A surface of small aliphatic side chains edged with glutamates poses two chemical problems at once. A binder must fit closely against nonpolar groups that offer little to grip, and it must accommodate the carboxylates and exposed backbone beside them. The target here is a lipoyl-binding domain-containing protein from Actinomycetota, and the binder is a nanobody.

Target sequence: MAREVPRFVEPGASVAAGSLIAPMPGTVVRVAVEEGEAVTAGDVVLVLEAMKMEHTVTAPQDGVVVEINARQGQTVDGGYVLAVLAAGEQS

Starting nanobody: QVQLVESGGGLVQAGGSLRLSCAASGFTSPRIMEAWYRQAPGKEREWVAAIVLILDTIKYADSVKGRFTISRDNAKNTVYLQMNSLKPEDTAVYYCYVQDYNNYWGQGTQVTVSA

In silico complex, binder last:
């Protein structure tokens, strides 16, 4: 059973409500949002290339982009914090 | 049990200042972010400022940059929002928000800025 994000030690098991982490090692191809932007669940936040395929990293719920911690061309390991979102109780 | 206790709201004239406080207790998991939101009458609740603990950074909404300052006192486990140069448009209920695995909200404190 996957454990929660507070430890940042288990990719895929560590997603908090507002943290987007790299599920595997890869390279950031594109950042699709800006800090301060409102997002809806499913919106693309950024795109990673891993295993010669592009993987979209999407917002898990409605929210606002508080910080983007990745840039185009950056290589990241699994578990790297890519972005931090705040809860989407704006409606 | 997690508790967020807000204080510092009130009535102030335009151009004035207030400092909001949020005392946090009962957290057993590392926190991701501490933030303030606000909700003006007839409007959606909006994010105002955050301390992004996981990345050790501070972020502000454009509407408050240069006027508001978020800070924390680790010893007191308390987050502050210093609000300067207040405008009538800043009138809102201000909510403390803390994120770990879950999202936690305070009860809100009213800030009213008169012309």
């Amino acid at each position: 059973m996957a454990r929660e994000v507070p430890r940042f030690v288990e990719p895929g098991a560590s997603v908090a409500a507002g943290s987007l982490i790299a599920p595997m090692p890869g390279t950031v191809v594109r950042v699709a949002v800006e800090e301060g932007e409102a997002v809806t669940a499913g919106d693309v936040v950024l795109v990673l290339e891993a295993m010669k395929m592009e993987h979209t990293v999407t917002a898990p719920q409605d929210g606002v982009v508080v910080e983007i911690n990745a840039r185009q061309g950056q290589t990241v390991d699994g578990g790297y914090v890519l972005a931090v979102l705040a809860a989407g109780e704006q409606s | 049990q997690v508790q967020l206790v807000e204080s510092g709201g009130g009535l102030v004239q335009a151009g004035g200042s207030l400092r909001l406080s949020c005392a946090a207790s009962g957290f057993t998991s590392p926190r991701i972010m501490e933030a303030w939101y606000r909700q003006a009458p007839g409007k959606e609740r909006e994010w105002v400022a955050a301390i992004v603990l996981i990345l050790d950074t501070i972020k502000y909404a454009d509407s408050v940059k240069g006027r508001f300052t978020i800070s924390r006192d680790n010893a007191k486990n308390t987050v502050y929002l210093q609000m300067n140069s207040l405008k009538p448009e800043d009138t809102a209920v201000y909510y403390c928000y803390v994120q770990d695995y879950n999202n936690y909200w305070g009860q809100g404190t009213q800030v009213t800025v008169s012309a």

Every structure and every effect on binding described here is computed, not measured. Residues are numbered sequentially along each chain, not by an antibody scheme.

In the starting model, the nanobody's CDR1 touches target A16, V66 and A86, while its CDR2 lies over target V81, V84 and E67 and reaches E35. CDR3 and framework residue Y37 make hydrogen bonds to the target backbone at L85 and A87, and framework W47 rests on target V64 and V66. Each candidate is made from the template, the best design so far, and compared with it.

## Candidate 1: K59N

Against the template, K59N likely loses on binding by a wide margin. Binder K59, in CDR2, forms a salt bridge with target E35 and lies against V66 and E67. Asparagine is shorter and neutral, so it probably cannot supply either the reach or the charge. The variant has no reliably modelled pose, and the template stands.

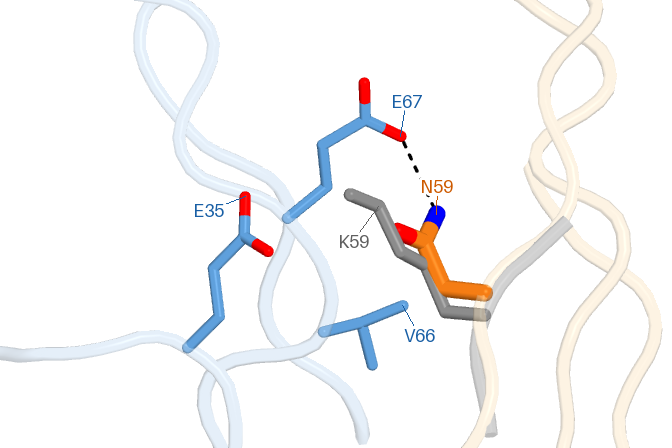
Close-up of K59N with target E35, V66 and E67, showing the old side chain in gray, the new one in orange and the target's residues in blue. Only one of the repeated predictions is pictured each time, with dashes for its possible hydrogen bonds; a bond that most other predictions lack is treated as absent in the text.

## Candidate 2: P30W, I54K, L55F

The variant with P30W, I54K and L55F is predicted to be a far worse binder than the template. Binder P30, in CDR1, has no steady contact, but in CDR2, I54 covers target V81 and L55 fits among E67, N69, V81 and V84. A charge and a bulky ring may both suit this patch poorly, though their effects cannot be separated and no dependable pose emerges. None is kept.

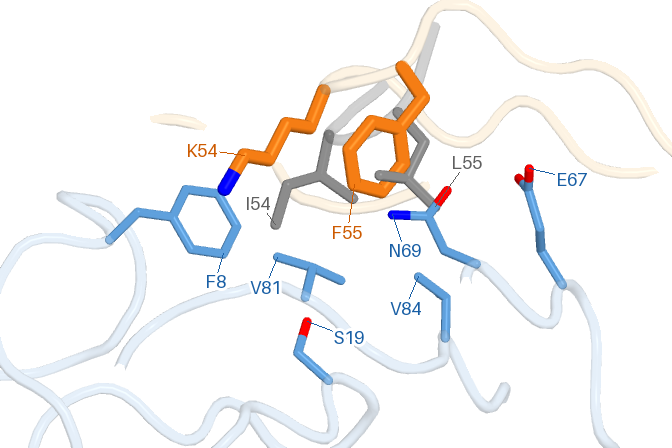
Close-up of L55F and I54K with target E67, N69, V81 and V84.

## Candidate 3: V52N, Y97L, Q99I

With V52N, Y97L and Q99I, computed binding falls far below the template's. Binder V52, in CDR2, rests on target V84, while Y97 and Q99, in CDR3, hydrogen-bond to the backbone of target A87 and L85. The set puts a polar group on a nonpolar contact and removes two polar side chains facing backbone. Any of these could explain why the complex cannot be modelled with confidence, and all are dropped.

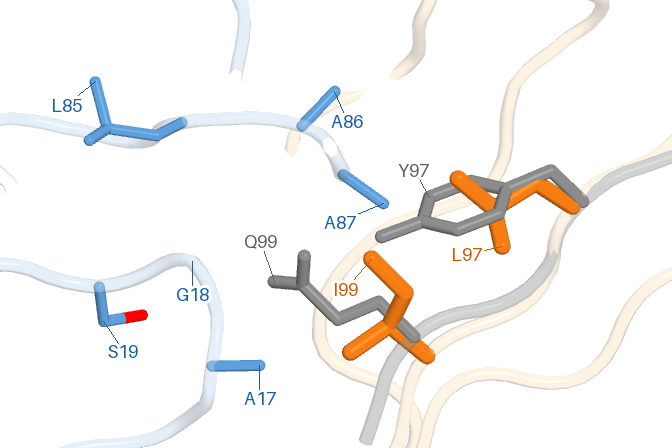
Close-up of Q99I and Y97L with target L85, A86 and A87.

## Candidate 4: K59L

K59L seems, in the prediction, to hurt binding severely. Leucine could in principle imitate the hydrocarbon stem that binder K59 lays against target V66, but it cannot pair with E35. No convincing pose results, which suggests that nonpolar contact alone is insufficient here. The lysine stays.

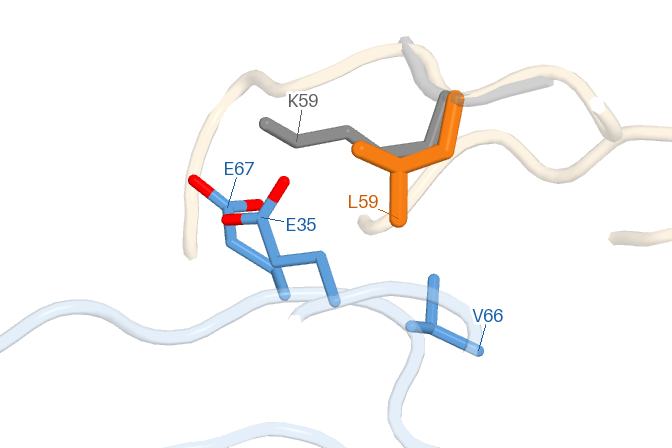
Close-up of K59L with target E35, V66 and E67.

## Candidate 5: P30E, I32D, M33I

The combination of P30E, I32D and M33I leaves predicted target engagement comparable to the template's. In CDR1, E30 stays clear of the target, D32 trades contact with target A16 for a hydrogen bond to S19, and I33 touches V84 and A86 where methionine touched V66 and A86. Binder N103 also meets target A87. The tie may conceal opposing effects, and the template is unchanged.

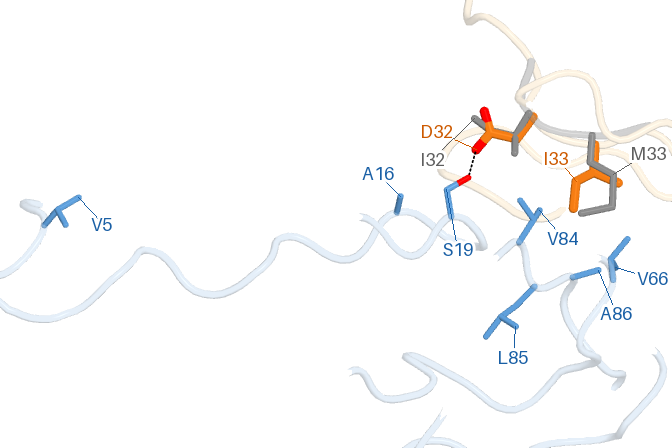
Close-up of M33I and I32D with target A16, S19, V66, V84 and A86.

## Candidate 6: I32D

Against the template, I32D alone likely wins on binding. Aspartate keeps the contact that isoleucine makes with target A16 and adds a hydrogen bond to S19, whose hydroxyl is a natural partner for a carboxylate. Elsewhere, binder M33 gains contact with target V84, and binder D100 makes a backbone-to-backbone hydrogen bond with target A17. Binder E44 comes near the like charge of target E89.

This becomes the template. By inference, P30E, M33I or the pair offset the benefit in the previous candidate.

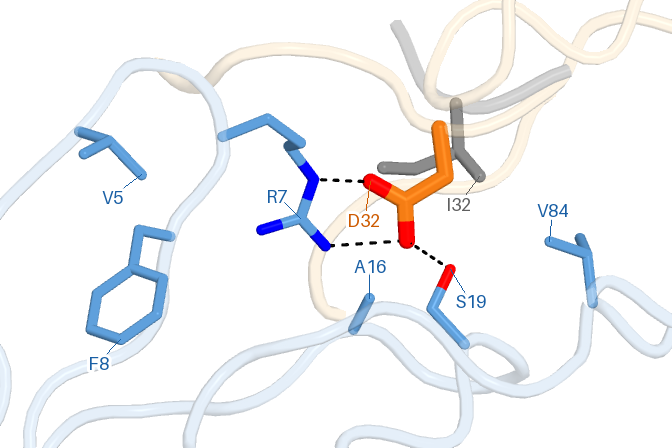
Close-up of I32D with target A16 and S19.

## Candidate 7: R31P, D32I, M33A

The variant carrying R31P, D32I and M33A is expected to bind far worse than the template. Binder R31 has no steady contact. Restoring isoleucine at 32 gives up the bond to target S19, and alanine at 33 removes most of the side chain covering V66, V84 and A86. Both losses plausibly contribute, but there is no trustworthy pose to confirm it. The set is discarded.

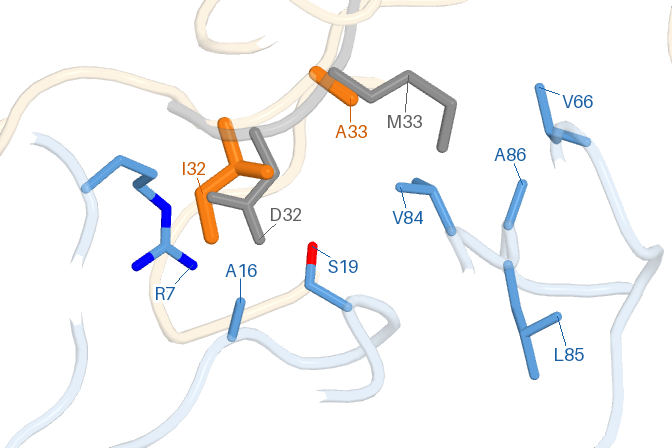
Close-up of M33A and D32I with target A16, S19, V66, V84 and A86.

## Candidate 8: S29G, R31P, M33L

With S29G, R31P and M33L, computed binding rises above the template's. Binder positions 29 and 31 have no steady target contact before or after, and L33 lies on target V66 and A86 without methionine's contact to V84. The contacts do not explain the gain. Leucine may fit more snugly, or glycine and proline may favor a useful CDR1 conformation. All three enter the template, and none can take the credit alone.

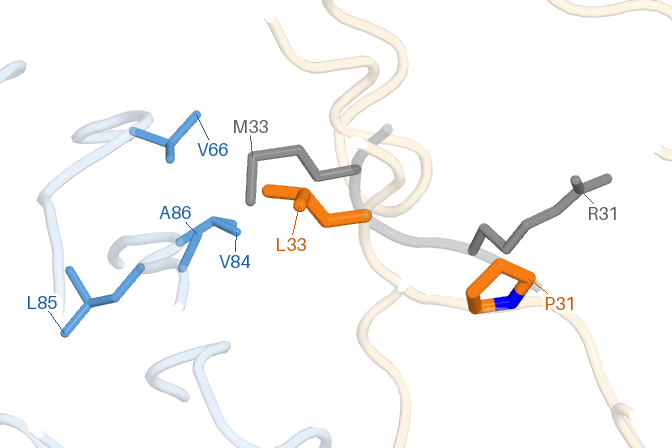
Close-up of M33L and R31P with target V66, V84 and A86.

## Candidate 9: Y97D

Y97D seems to hurt binding in the model. Binder Y97 lays its ring against target A86 and A87 and hydrogen-bonds to the backbone of A87, whereas aspartate only grazes A87. The pose shifts, and binder Q99 picks up a bond to that backbone. This apparently does not make up for the missing ring, and tyrosine is retained.

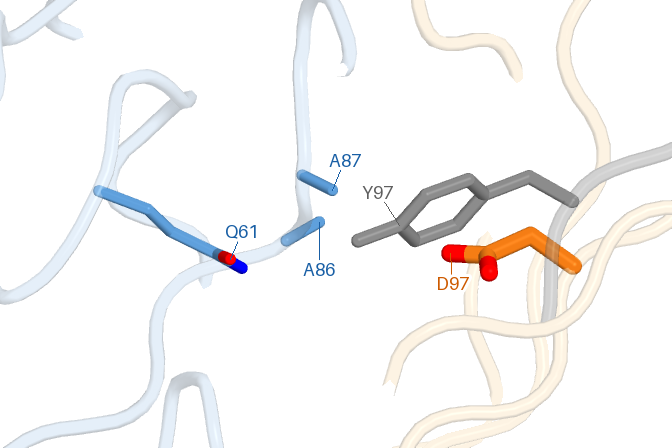
Close-up of Y97D with target Q61, A86 and A87.

## Candidate 10: K59Y

The predicted effect of K59Y is a large reduction in target engagement. Tyrosine offers length and a hydrogen-bonding tip, but no positive charge for target E35, and the variant finds no reliable pose. Asparagine, leucine and tyrosine differ widely yet fare alike, which points to a need for lysine's charge and flexible reach. The template keeps K59.

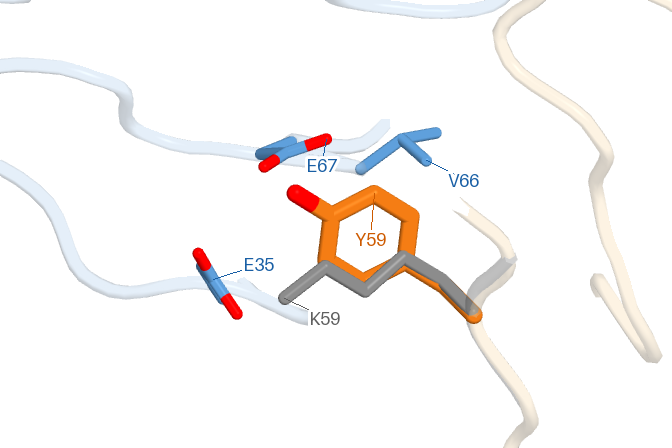
Close-up of K59Y with target E35, V66 and E67.

## Candidate 11: Y97W

Against the template, Y97W likely loses heavily on binding. Tryptophan preserves the aromatic character of binder Y97 but is broader and lacks its hydroxyl, and no credible pose is obtained. Taken with the aspartate result, this suggests that the space beside target A86 and A87 suits a ring of tyrosine's size and shape. Y97 remains.

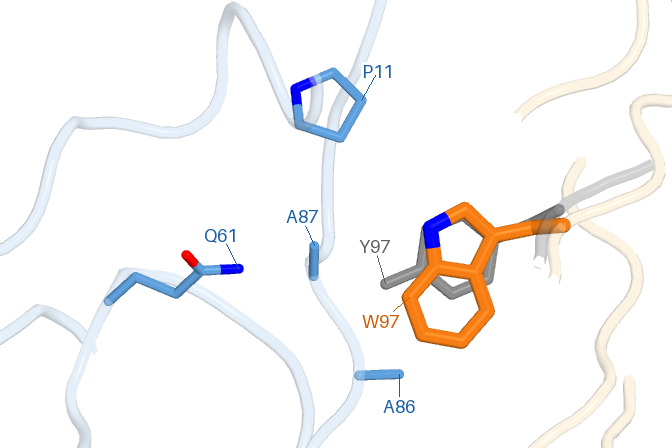
Close-up of Y97W with target Q61, A86 and A87.

## Candidate 12: V52S, L55D, K59Y

The V52S, L55D and K59Y variant is predicted to be a much poorer binder than the template, and its placement is uncertain. Serine shrinks the binder's contact surface for target V84. Aspartate replaces a leucine that touches target R7, E67, N69, V81 and V84, potentially setting like charges together at E67. Since K59Y is already very costly alone, the result says little about the other two. None is adopted.

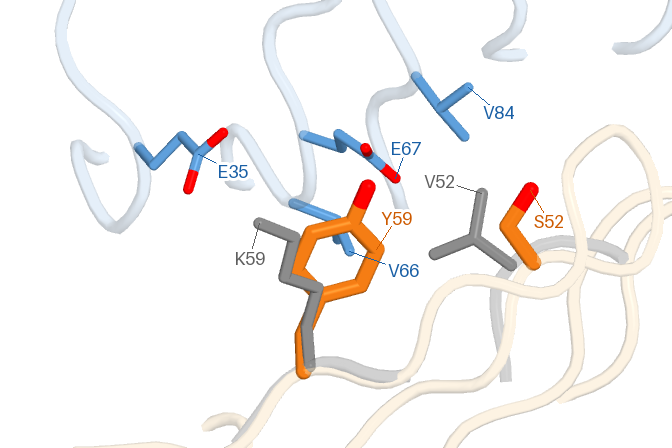
Close-up of K59Y and V52S with target E35, V66, E67 and V84.

## Candidate 13: L33G

With L33G, computed binding drops far below the template's. Glycine removes the whole side chain with which binder L33 covers target V66 and A86, and no secure pose is found. An unfilled nonpolar gap is a likely cause, perhaps compounded by a looser CDR1. Leucine is kept.

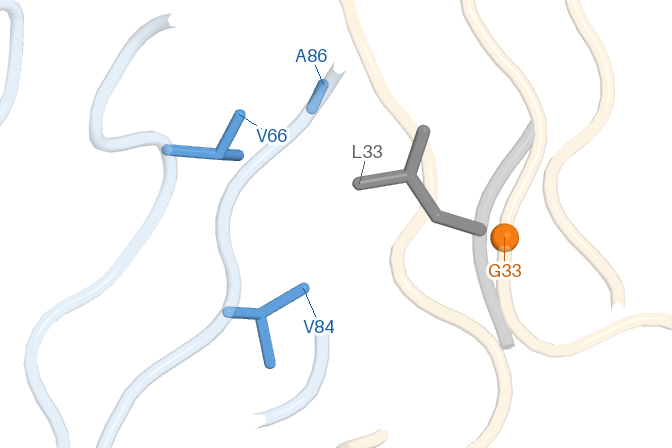
Close-up of L33G with target V66, V84 and A86.

## Candidate 14: D100G

D100G seems to help predicted binding. Binder D100, in CDR3, makes a backbone hydrogen bond with target A17, while glycine merely brushes A16. Binder Q99 now rests against target A16, and binder W105 against A87. Meanwhile binder Y97 loses its contact with A86 and its bond to the A87 backbone, and binder N103 loses a bond to target Q61.

The gain comes despite lost hydrogen bonds, so the contacts explain it only in part. Glycine may let CDR3 settle more comfortably, or it may help to shed a negative charge near an acidic target. This variant becomes the template.

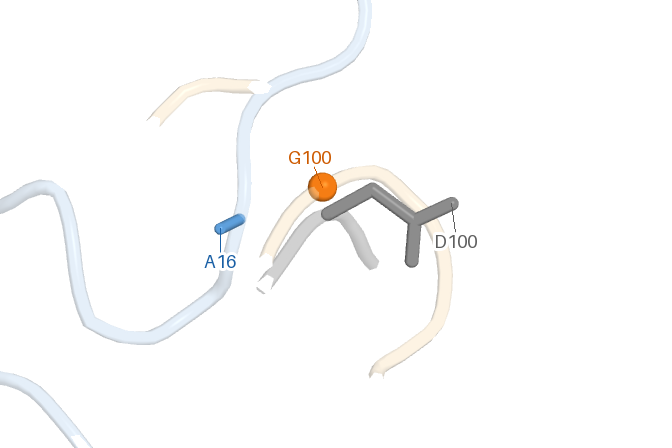
Close-up of D100G with target A16.

## Candidate 15: I54Q

I54Q sharply reduces modelled target engagement relative to the template. Binder I54 meets target V81, one branched hydrocarbon against another. Glutamine brings an amide that valine's side chain cannot hydrogen-bond with, and the variant has no well-defined pose. The position appears to need a nonpolar residue, a reading also consistent with the earlier set containing I54K. Isoleucine stays.

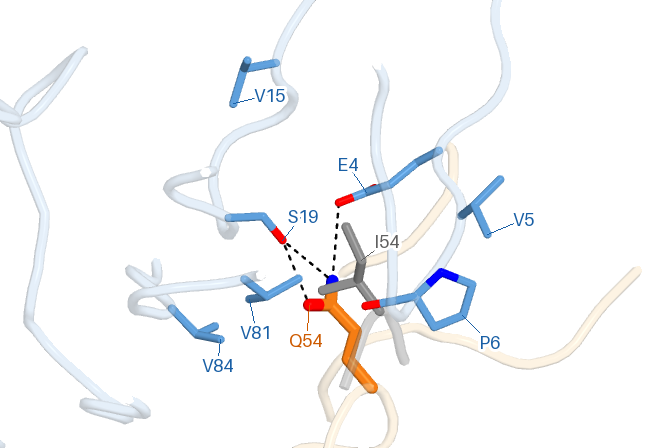
Close-up of I54Q with target V81 and V84.

## Candidate 16: D32Y, L53P, T57D

Against the template, D32Y, L53P and T57D together likely lose a great deal of binding. Tyrosine displaces the binder carboxylate at 32, a position that now hydrogen-bonds to both target S19 and the backbone of A16. Binder L53 has no steady contact, but proline could distort CDR2. Binder T57 hydrogen-bonds to target E67, which aspartate would tend to repel. Without a reliable pose the blame cannot be divided, and all three are left out.

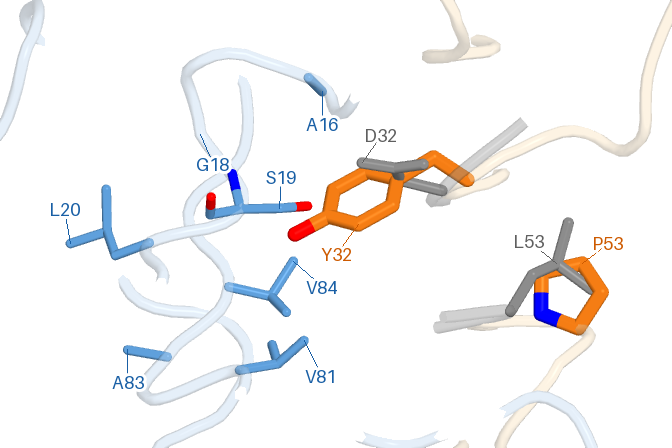
Close-up of D32Y and L53P with target A16, S19 and V81.

## Candidate 17: D32S

The D32S variant is predicted to be a worse binder than the template. Serine makes only glancing contact with target A16 and keeps neither of aspartate's hydrogen bonds, to S19 and to the A16 backbone. Polarity alone therefore seems insufficient, and the reach and paired oxygens of the carboxylate probably matter. D32 is retained.

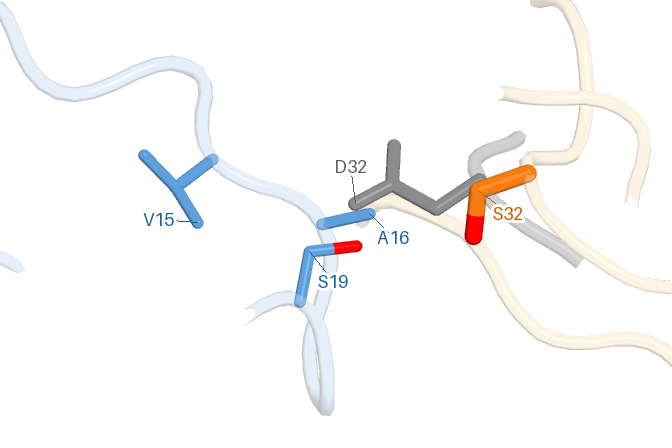
Close-up of D32S with target V15, A16 and S19.

## Candidate 18: L33I

With L33I, computed binding is far weaker than the template's. Isoleucine touches target V84 and A86 instead of V66 and A86, as it did in candidate 5. Binder D32 loses its bond to the target A16 backbone and binder Q99 its contact with A16, although binder K59 gains packing against E35. Branching nearer the backbone apparently redirects the side chain and disturbs its neighbors. Leucine stays.

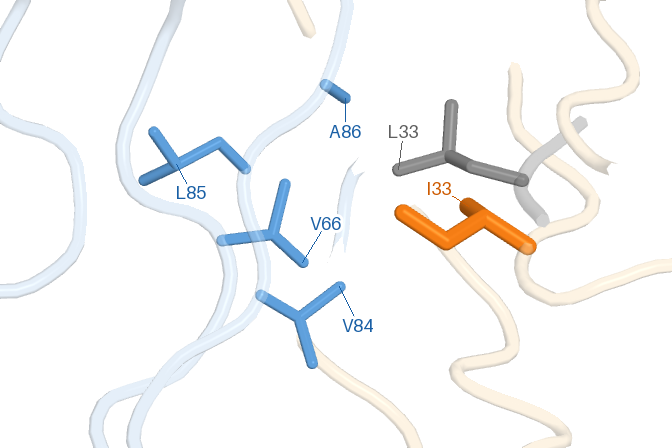
Close-up of L33I with target V66, V84 and A86.

## What the site asks of a binder

The best design is candidate 14, which carries S29G, R31P, I32D, M33L and D100G. It is predicted to bind far better than the starting nanobody, with a confidently modelled interface.

Final nanobody: QVQLVESGGGLVQAGGSLRLSCAASGFTGPPDLEAWYRQAPGKEREWVAAIVLILDTIKYADSVKGRFTISRDNAKNTVYLQMNSLKPEDTAVYYCYVQGYNNYWGQGTQVTVSA

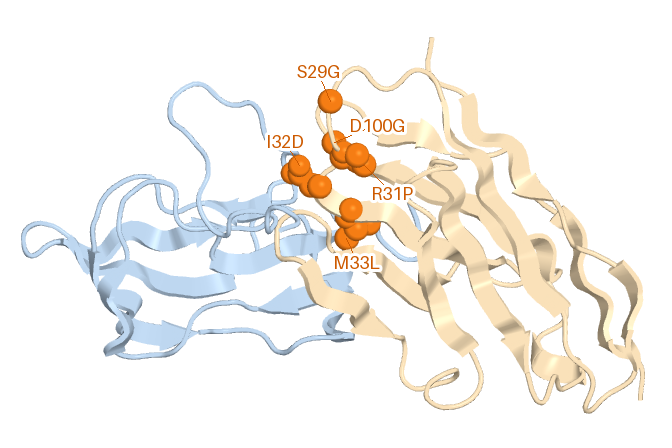
The whole final complex, with the target in pale blue, the binder in pale orange and the side chains that differ from the start as orange spheres.

The predictions favor closely fitted aliphatic side chains over the target's nonpolar patch, with leucine at binder position 33 for V66 and A86 and isoleucine at 54 for V81. Binder V52 and L55 extend this cover over target V84, though they were changed only in combinations. Framework Y37, W47 and W105 also contact the target but were never varied.

Around that patch, the predictions favor specific partners: binder K59 for target E35, D32 for S19 and the A16 backbone, and Y97 against A87. Binder T57 and Q99 add hydrogen bonds to target E67 and the L85 backbone, with their individual worth untested. Glycine is preferred to aspartate at binder position 100, and G29 and P31 are supported only as a group with L33.

The changes to avoid, on these predictions, are removing the positive charge at binder position 59, making 54 polar, giving up the carboxylate at 32, emptying 33 or branching it close to the backbone, and putting a much smaller or broader side chain at 97. Chemical class alone is a poor guide, since even leucine and isoleucine are not interchangeable in the models of this site.